# Designing a minibinder for pyruvate synthase

Pyruvate synthase is an enzyme that interconverts pyruvate and acetyl-CoA. The target sequence here may represent just one domain of it.

Target: MYEIIIYGRGGQGAKIGGEIIAKSALLEGKFIQAFPEYGPERRGAPTTAFVRISDKEIRIHEPIKKPDCVIVLDDSVLEQIQYKNCVGIVNTKNKKKIFKKTWCIDANKLSYDIFGRVIPNTVMMGGFVKATSKIKLDSLLSVIKNIFGRKYNKEITDKNIELVKRGFNEITEINSQQNN

Starting minibinder, 67 residues: DSRFVELLEAGNIEGAQRLAIELFKEARKNNQPVAREIRDRLYRALLRQGSSRWTAEIYYDAFRDFQ

In silico complex, binder last:
């Protein structure tokens, strides 16, 4: 079983990311759970989504405490993330080893350059596939086409497909140890 | 599909869920959604088992929309 927490800001960014990952895994015939953080949104608090993926039925219903992977959509929330003994997929221009295994990409700049707006979510989904291989890129692209093609025109959908591919190709692992 | 209902009636939610995923794979190969009755029954079964509403919605929506 593979457990993921997605941290973001601005309400629905983490939820959309969780939906994309869960649907991608489901297309591959895997079992999924997805649940948002429940309760009133607090000012300054990160928005979170929880995702489980398994080749077998998932019988647990408790919160994820020790995830296998953390996806950080906005690096301003990094100080609020306590568990870092996992794979970290981090949207940041300040590329440092923060998690046990850390992958970084400046998704804000990349999305702005391609889309004219800072929309890092689909970039980070591409990075997740590269870093973890828990879902296939083809499955992810199919989900993007479906979700965005139902709501938006072809241009917006095609740009999000490009964002996923760029995230996949350009995310890098930070192998440096922390030094004084 | 009578097999799906039999699994649910026997309380074998895991077996029903596995079969539903196989039916989803077949439906996609045939460019068809999973039958509405199967989507509805799985949704209710997942909720009774304690799955979140969002989990149940993701299964339902995927089974409807990916054809």
């Amino acid at each position: 079983m593979y457990e993921i927490i997605i941290y973001g800001r601005g309400g629905q960014g983490a939820k959309i990311g969780g939906e994309i990952i869960a649907k991608s895994a489901l297309l591959e015939g895997k079992f999924i759970q997805a649940f948002p953080e429940y309760g009133p949104e607090r000012r300054g608090a990160p928005t979170t989504a929880f995702v489980r993926i398994s080749d077998k039925e998932i019988r647990i219903h408790e919160p994820i405490k020790k995830p296998d992977c953390v996806i950080v959509l906005d690096d301003s929330v990094l100080e609020q993330i306590q568990y870092k003994n996992c794979v970290g997929i981090v949207n940041t221009k300040n590329k440092k080893k923060i998690f046990k295994k850390t992958w970084c990409i400046d998704a804000n700049k990349l999305s702005y350059d391609i889309f004219g707006r800072v929309i890092p979510n689909t970039v980070m989904m591409g990075g997740f596939v590269k870093a973890t291989s828990k879902i296939k890129l083809d499955s992810l692209l199919s989900v993007i086409k479906n979700i965005f093609g139902r709501k938006y025109n072809k241009e917006i959908t095609d740009k999000n497909i490009e964002l996923v591919k760029r995230g996949f190709n350009e995310i890098t692992e930070i192998n440096s140890q922390q030094n004084n | 599909d009578s097999r799906f209902v039999e699994l649910l009636e026997a309380g074998n939610i895991e077996g029903a869920q596995r079969l539903a995923i196989e039916l989803f794979k077949e439906a996609r190969k045939n460019n068809q959604p999973v039958a509405r009755e199967i989507r509805d029954r799985l949704y209710r079964a997942l909720l009774r088992q304690g799955s979140s509403r969002w989990t149940a919605e993701i299964y339902y929506d995927a089974f409807r929309d990916f054809q």

The target site spans helical residues, including K23, L26, L27, N146 and R150, a strand running from F31 to P36, and a loop carrying E57, R59 and H61. The binder faces it mainly with helices 2 and 4.

All structures and outcomes here are computed predictions, untested by experiment. Each design adds mutations to the running best, initially the starting binder, and is compared with it. Mutations always refer to the binder.

## The contact helices and adjoining loops

Problem: What happens when design 1 combines R18F, D61N and F66P?

Solution: It ranks far worse, with no reliable model of the complex. Previously, R18 in helix 2 lies against target F31 and forms a salt bridge with E57, which phenylalanine cannot do. D61 only grazes target K23, while F66, near the binder's end, covers target L27, V143 and N146. Losing a charge pair and an aromatic ring could both matter.

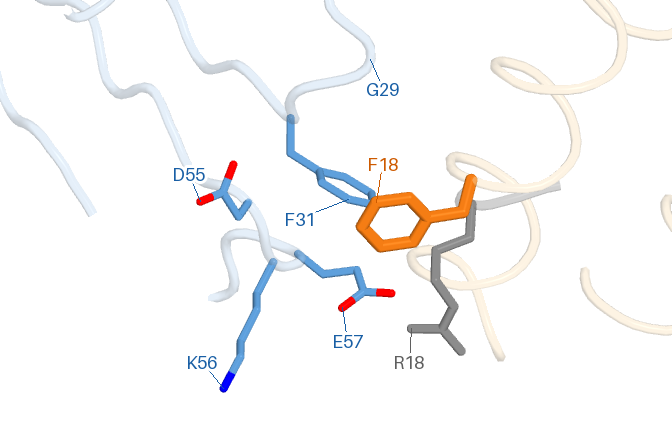
R18F laid onto the starting pose near target F31 and E57, with the old side chain gray, the new one orange and target residues blue. Throughout, dashed lines are the polar contacts of just the one model drawn; some don't hold up in repeat predictions, and the text doesn't count them.

Problem: How does design 2 fare with E14D, S52I and T55F?

Solution: Predicted affinity falls sharply, and the binder's placement becomes uncertain. E14 originally pairs with target R59, while loop residue S52 and helix 4 residue T55 hydrogen-bond to the backbone of target A34. Bulky replacements without hydroxyl groups may fit poorly against that strand.

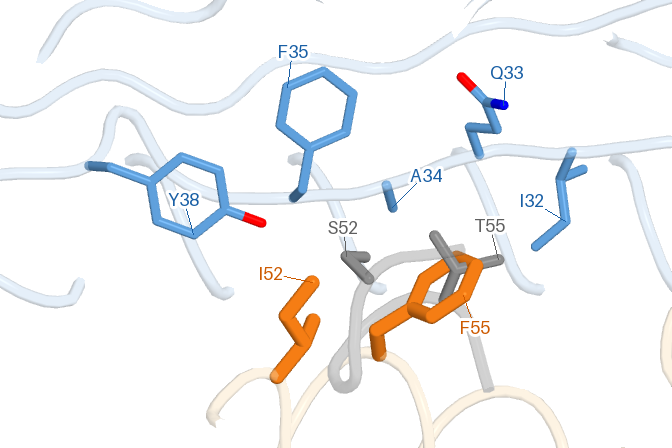
T55F and S52I beside target I32, Q33, A34, F35 and Y38.

Problem: What do G50P, T55I and D65L do in design 3?

Solution: The design ranks far worse, again without a trustworthy pose. Proline constrains the loop near target H61, isoleucine removes T55's hydroxyl beside target A34, and leucine cannot reproduce D65's salt bridge with target R150. Any of these could contribute.

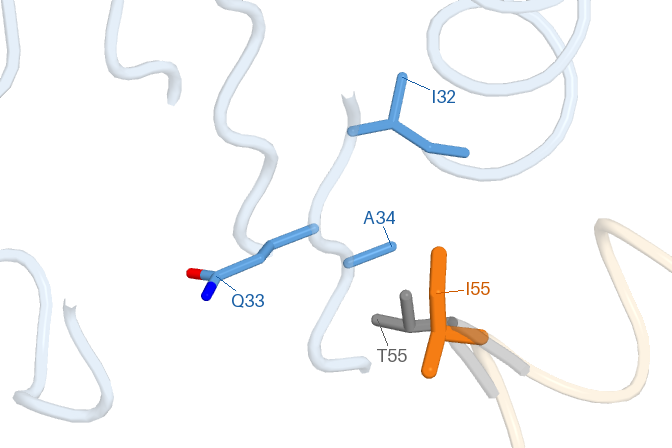
T55I next to target I32, Q33 and A34.

## The entrance to helix 4

Problem: Where do S51F and W54M leave design 4?

Solution: Its predicted affinity is lower. S51 only brushes target H61, whereas F51 rests against Q33, I58 and H61. M54 keeps the tryptophan's contacts with target K15, G18, E19, A34 and F35 but loses P36 and A49. Binder I21 and F24 also leave target L26, so gains at the loop may come at a cost elsewhere.

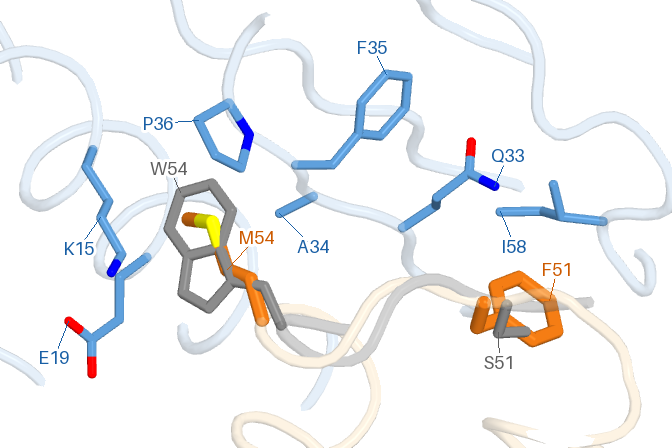
W54M and S51F with target K15, E19, Q33, A34, F35, P36 and I58.

Problem: How does design 5 respond to E14D, S51Y and D65E?

Solution: Its rank is essentially unchanged. D14 keeps the salt bridge with target R59 but sits near the like charge of E57. Y51 reaches target Q33 and H61 and hydrogen-bonds to the I58 backbone. E65 stays against target R150, though without the salt bridge. Gains and losses may cancel, and the starting binder remains the running best.

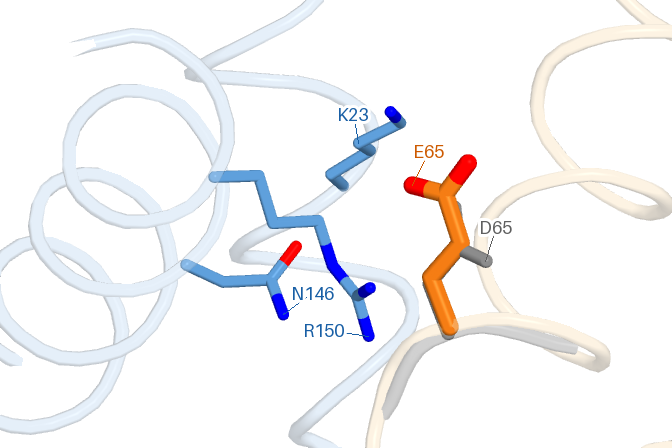
D65E near target K23, N146 and R150.

## Along helix 2

Problem: What follows from R18E and F24Y in design 6?

Solution: Predicted affinity drops steeply. E18 still touches target F31, but the charge reversal removes the salt bridge with E57. Y24 keeps target L27 and loses L26, perhaps because its hydroxyl suits this nonpolar patch poorly. Binder F66 also loses target L27, V143 and N146.

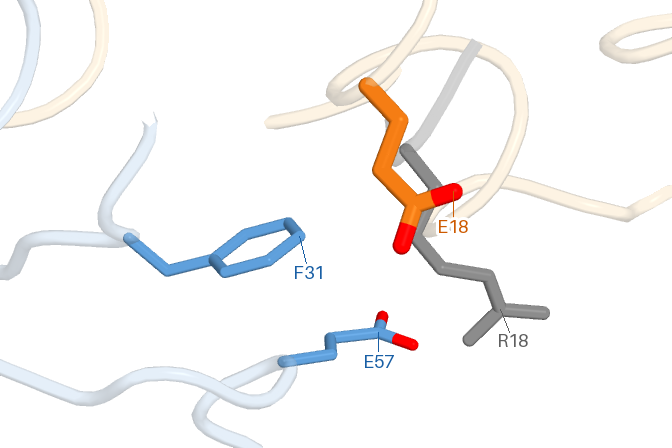
R18E beside target F31 and E57.

Problem: How do E14Q, R28Y and Y59V affect design 7?

Solution: It ranks much worse. Q14 touches target F31 and E57 but gives up the R59 salt bridge. R28's hydrogen bond to the target L27 backbone disappears, and Y28 finds no lasting partner. In helix 4, V59 still meets target L26 and I32 but lacks tyrosine's hydrogen bond to the I32 backbone. These lost backbone bonds are plausible causes.

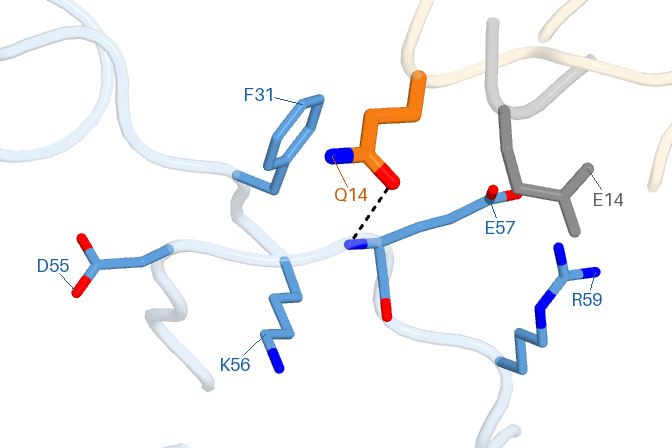
E14Q among target F31, D55, K56, E57 and R59.

Problem: What is the effect of N12D, Q17A and K25E in design 8?

Solution: Predicted affinity is far lower. Loop position 12 has no stable target contact either way. A17 loses glutamine's contact with target F31, and position 25, formerly skimming target E28 and G29, now skims only G29. These modest changes hardly explain the drop, though added negative charge near target E28 might contribute.

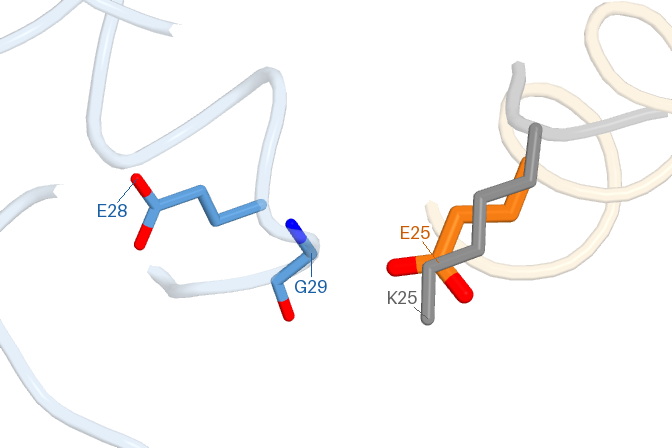
K25E near target E28 and G29.

## The rim of the site

Problem: What comes of E14N, G50N and W54Q in design 9?

Solution: It ranks better and becomes the running best, carrying all three mutations forward. N14 stays against target E57 without the R59 salt bridge. Where G50 scarcely reaches target H61, N50 rests against it and makes a hydrogen bond involving the backbone. Q54 gives up much of tryptophan's broad coverage, but keeps target K15 and A34 and hydrogen-bonds to the K15 backbone. The new polar contacts may help, though no mutation is tested alone.

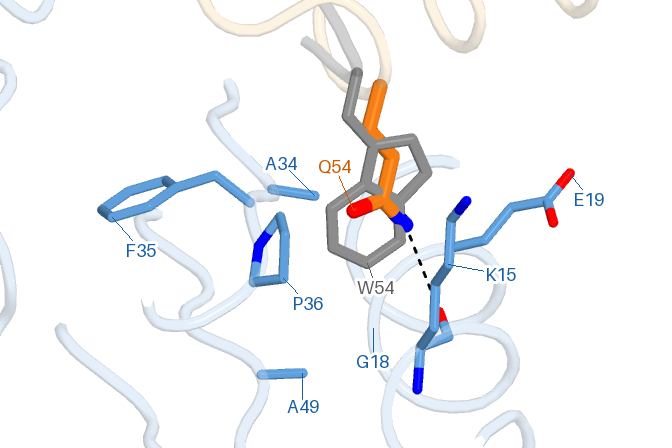
W54Q with target K15, G18, E19, A34, F35, P36 and A49.

Problem: How does design 10 do with N14S and Q49L?

Solution: Predicted affinity falls a long way. The shorter S14 hardly reaches target E57, and L49, in helix 3, loses Q49's backbone-mediated hydrogen bond with target H61. Binder I21 and F63 also leave target L26, suggesting that changes at the rim disturb the central packing.

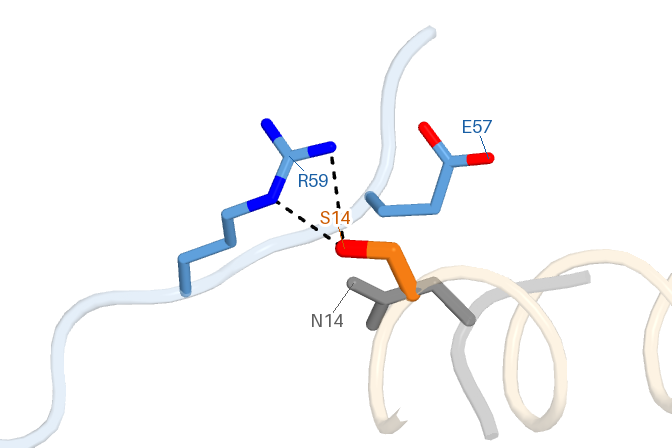
N14S beside target E57 and R59.

Problem: What happens to design 11 with F24Y and D65Q?

Solution: It ranks far below the running best. Y24 again keeps only target L27, and neutral Q65 trades the salt bridge with target R150 for a faint touch on L27. Binder I21 and F63 lose target L26 too. Both designs containing F24Y fare badly, but each also removes a salt bridge, so tyrosine's role is unresolved.

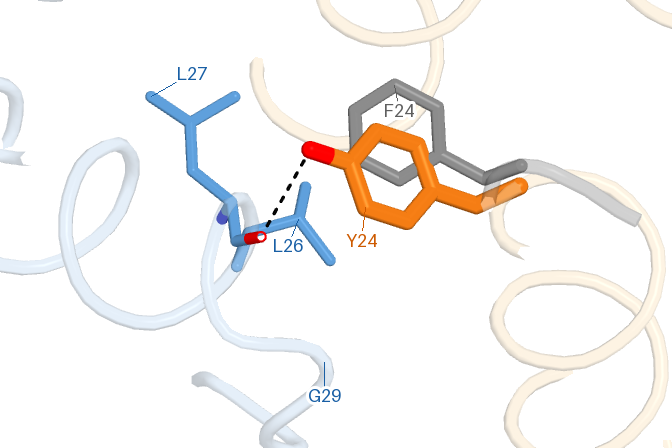
F24Y near target L26, L27 and G29.

Problem: What do N14D, Q17T and Q54W bring to design 12?

Solution: Predicted affinity holds about level, and design 9 stays the running best. D14 restores the salt bridge with target R59, and T17 preserves the contact with target F31. W54 regains target G18, E19, F35 and A49 but loses the hydrogen bond to K15. Broader coverage brings no evident net benefit.

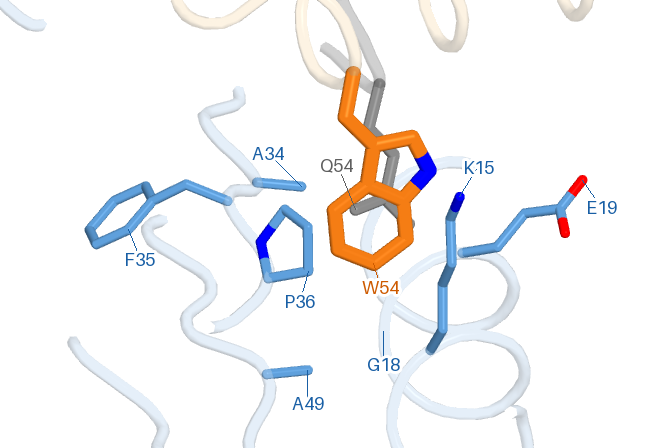
Q54W among target K15, G18, E19, A34, F35, P36 and A49.

## Helix 4 and the target's helical face

Problem: How does Q54W play out alongside A62S in design 13?

Solution: The ranking barely moves, so neither mutation is kept. W54 makes the same trade as before, and S62 touches target L26 as alanine does. With designs 12 and 13 both level, Q54 looks unlikely to explain design 9's gain alone. Both retain N50, which makes it a candidate.

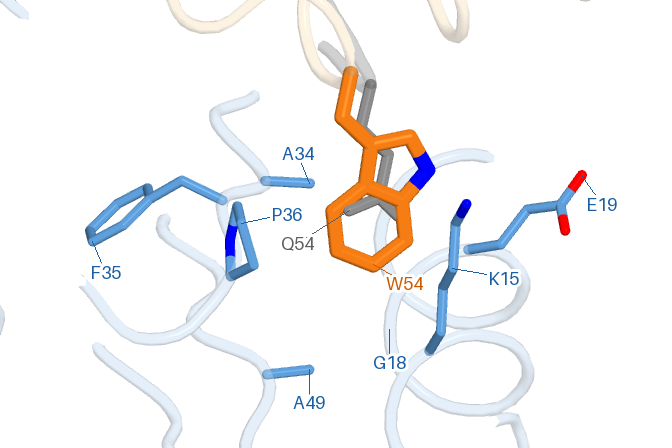
Q54W with target K15, E19, A34 and F35 and their neighbors.

Problem: What results from A62V and F66M in design 14?

Solution: Predicted affinity rises, and both mutations enter the new running best. V62 keeps alanine's contact with target L26 and adds K23. M66 gives up phenylalanine's contact with target K23 but retains L27, S142, V143 and N146. Binder D61 gains a salt bridge with target K23, while F24 leaves target L26. A larger side chain at 62 and a flexible one at 66 may share this surface better.

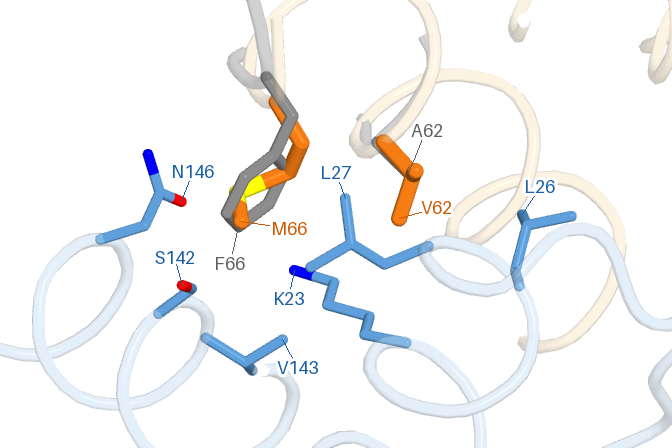
F66M and A62V against target K23, L26, L27, S142, V143 and N146.

Problem: How does design 15 fare with I21K, Q49H and I58L?

Solution: It ranks far worse, and no dependable pose emerges. Lysine brings charge to where I21 meets target L26, G29 and F31, a likely mismatch. Histidine may disturb Q49's hydrogen bond with target H61, and leucine changes the branching where I58 fits against target E19, A22, K23 and I32. Their separate effects are unknown.

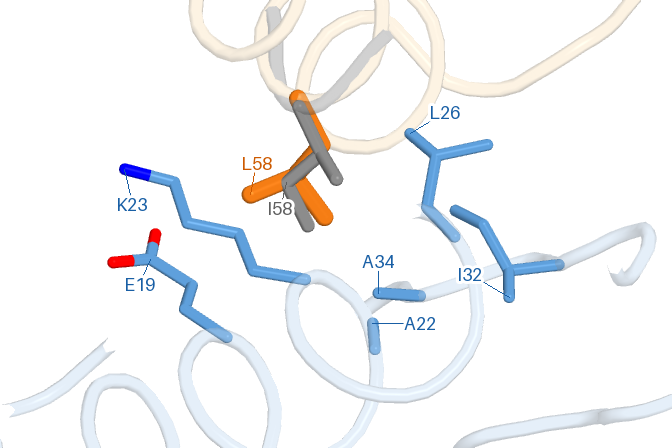
I58L near target E19, A22, K23, L26, I32 and A34.

## What the target wants

Design 14 is the best overall. It carries E14N, G50N, W54Q, A62V and F66M, and ranks better than the start with a confidently modelled interface.

Final binder: DSRFVELLEAGNINGAQRLAIELFKEARKNNQPVAREIRDRLYRALLRQNSSRQTAEIYYDVFRDMQ

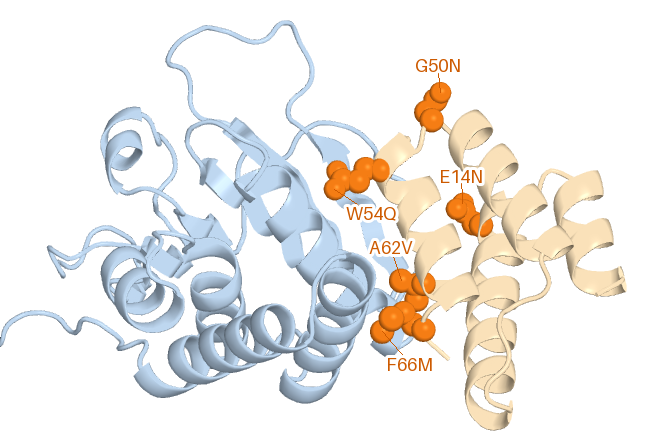
The final complex, with the target pale blue, the binder pale orange and side chains that differ from the start as orange spheres.

The predictions favor nonpolar coverage of target L26, L27, F31 and I32, supplied by binder I21, F24, I58, Y59, V62, F63 and M66. Around it, they favor hydrogen bonds to the target backbone: small hydroxyl-bearing S52 and T55 to A34, Y59 to I32, and R28 to L27. Polar Q49 and N50 appear to suit the region by target H61.

Charge is best matched locally, with arginine at binder position 18 facing target E57 and an acid at 65 facing target R150. Position 54 accommodates glutamine or tryptophan, and position 14 can do without its salt bridge.

Because mutations come in groups, the warnings are tentative. The predictions argue against bulky nonpolar residues at binder positions 52 and 55, charge at 21, tyrosine at 24, proline at 50 or 66, and removing the charges at 18 and 65.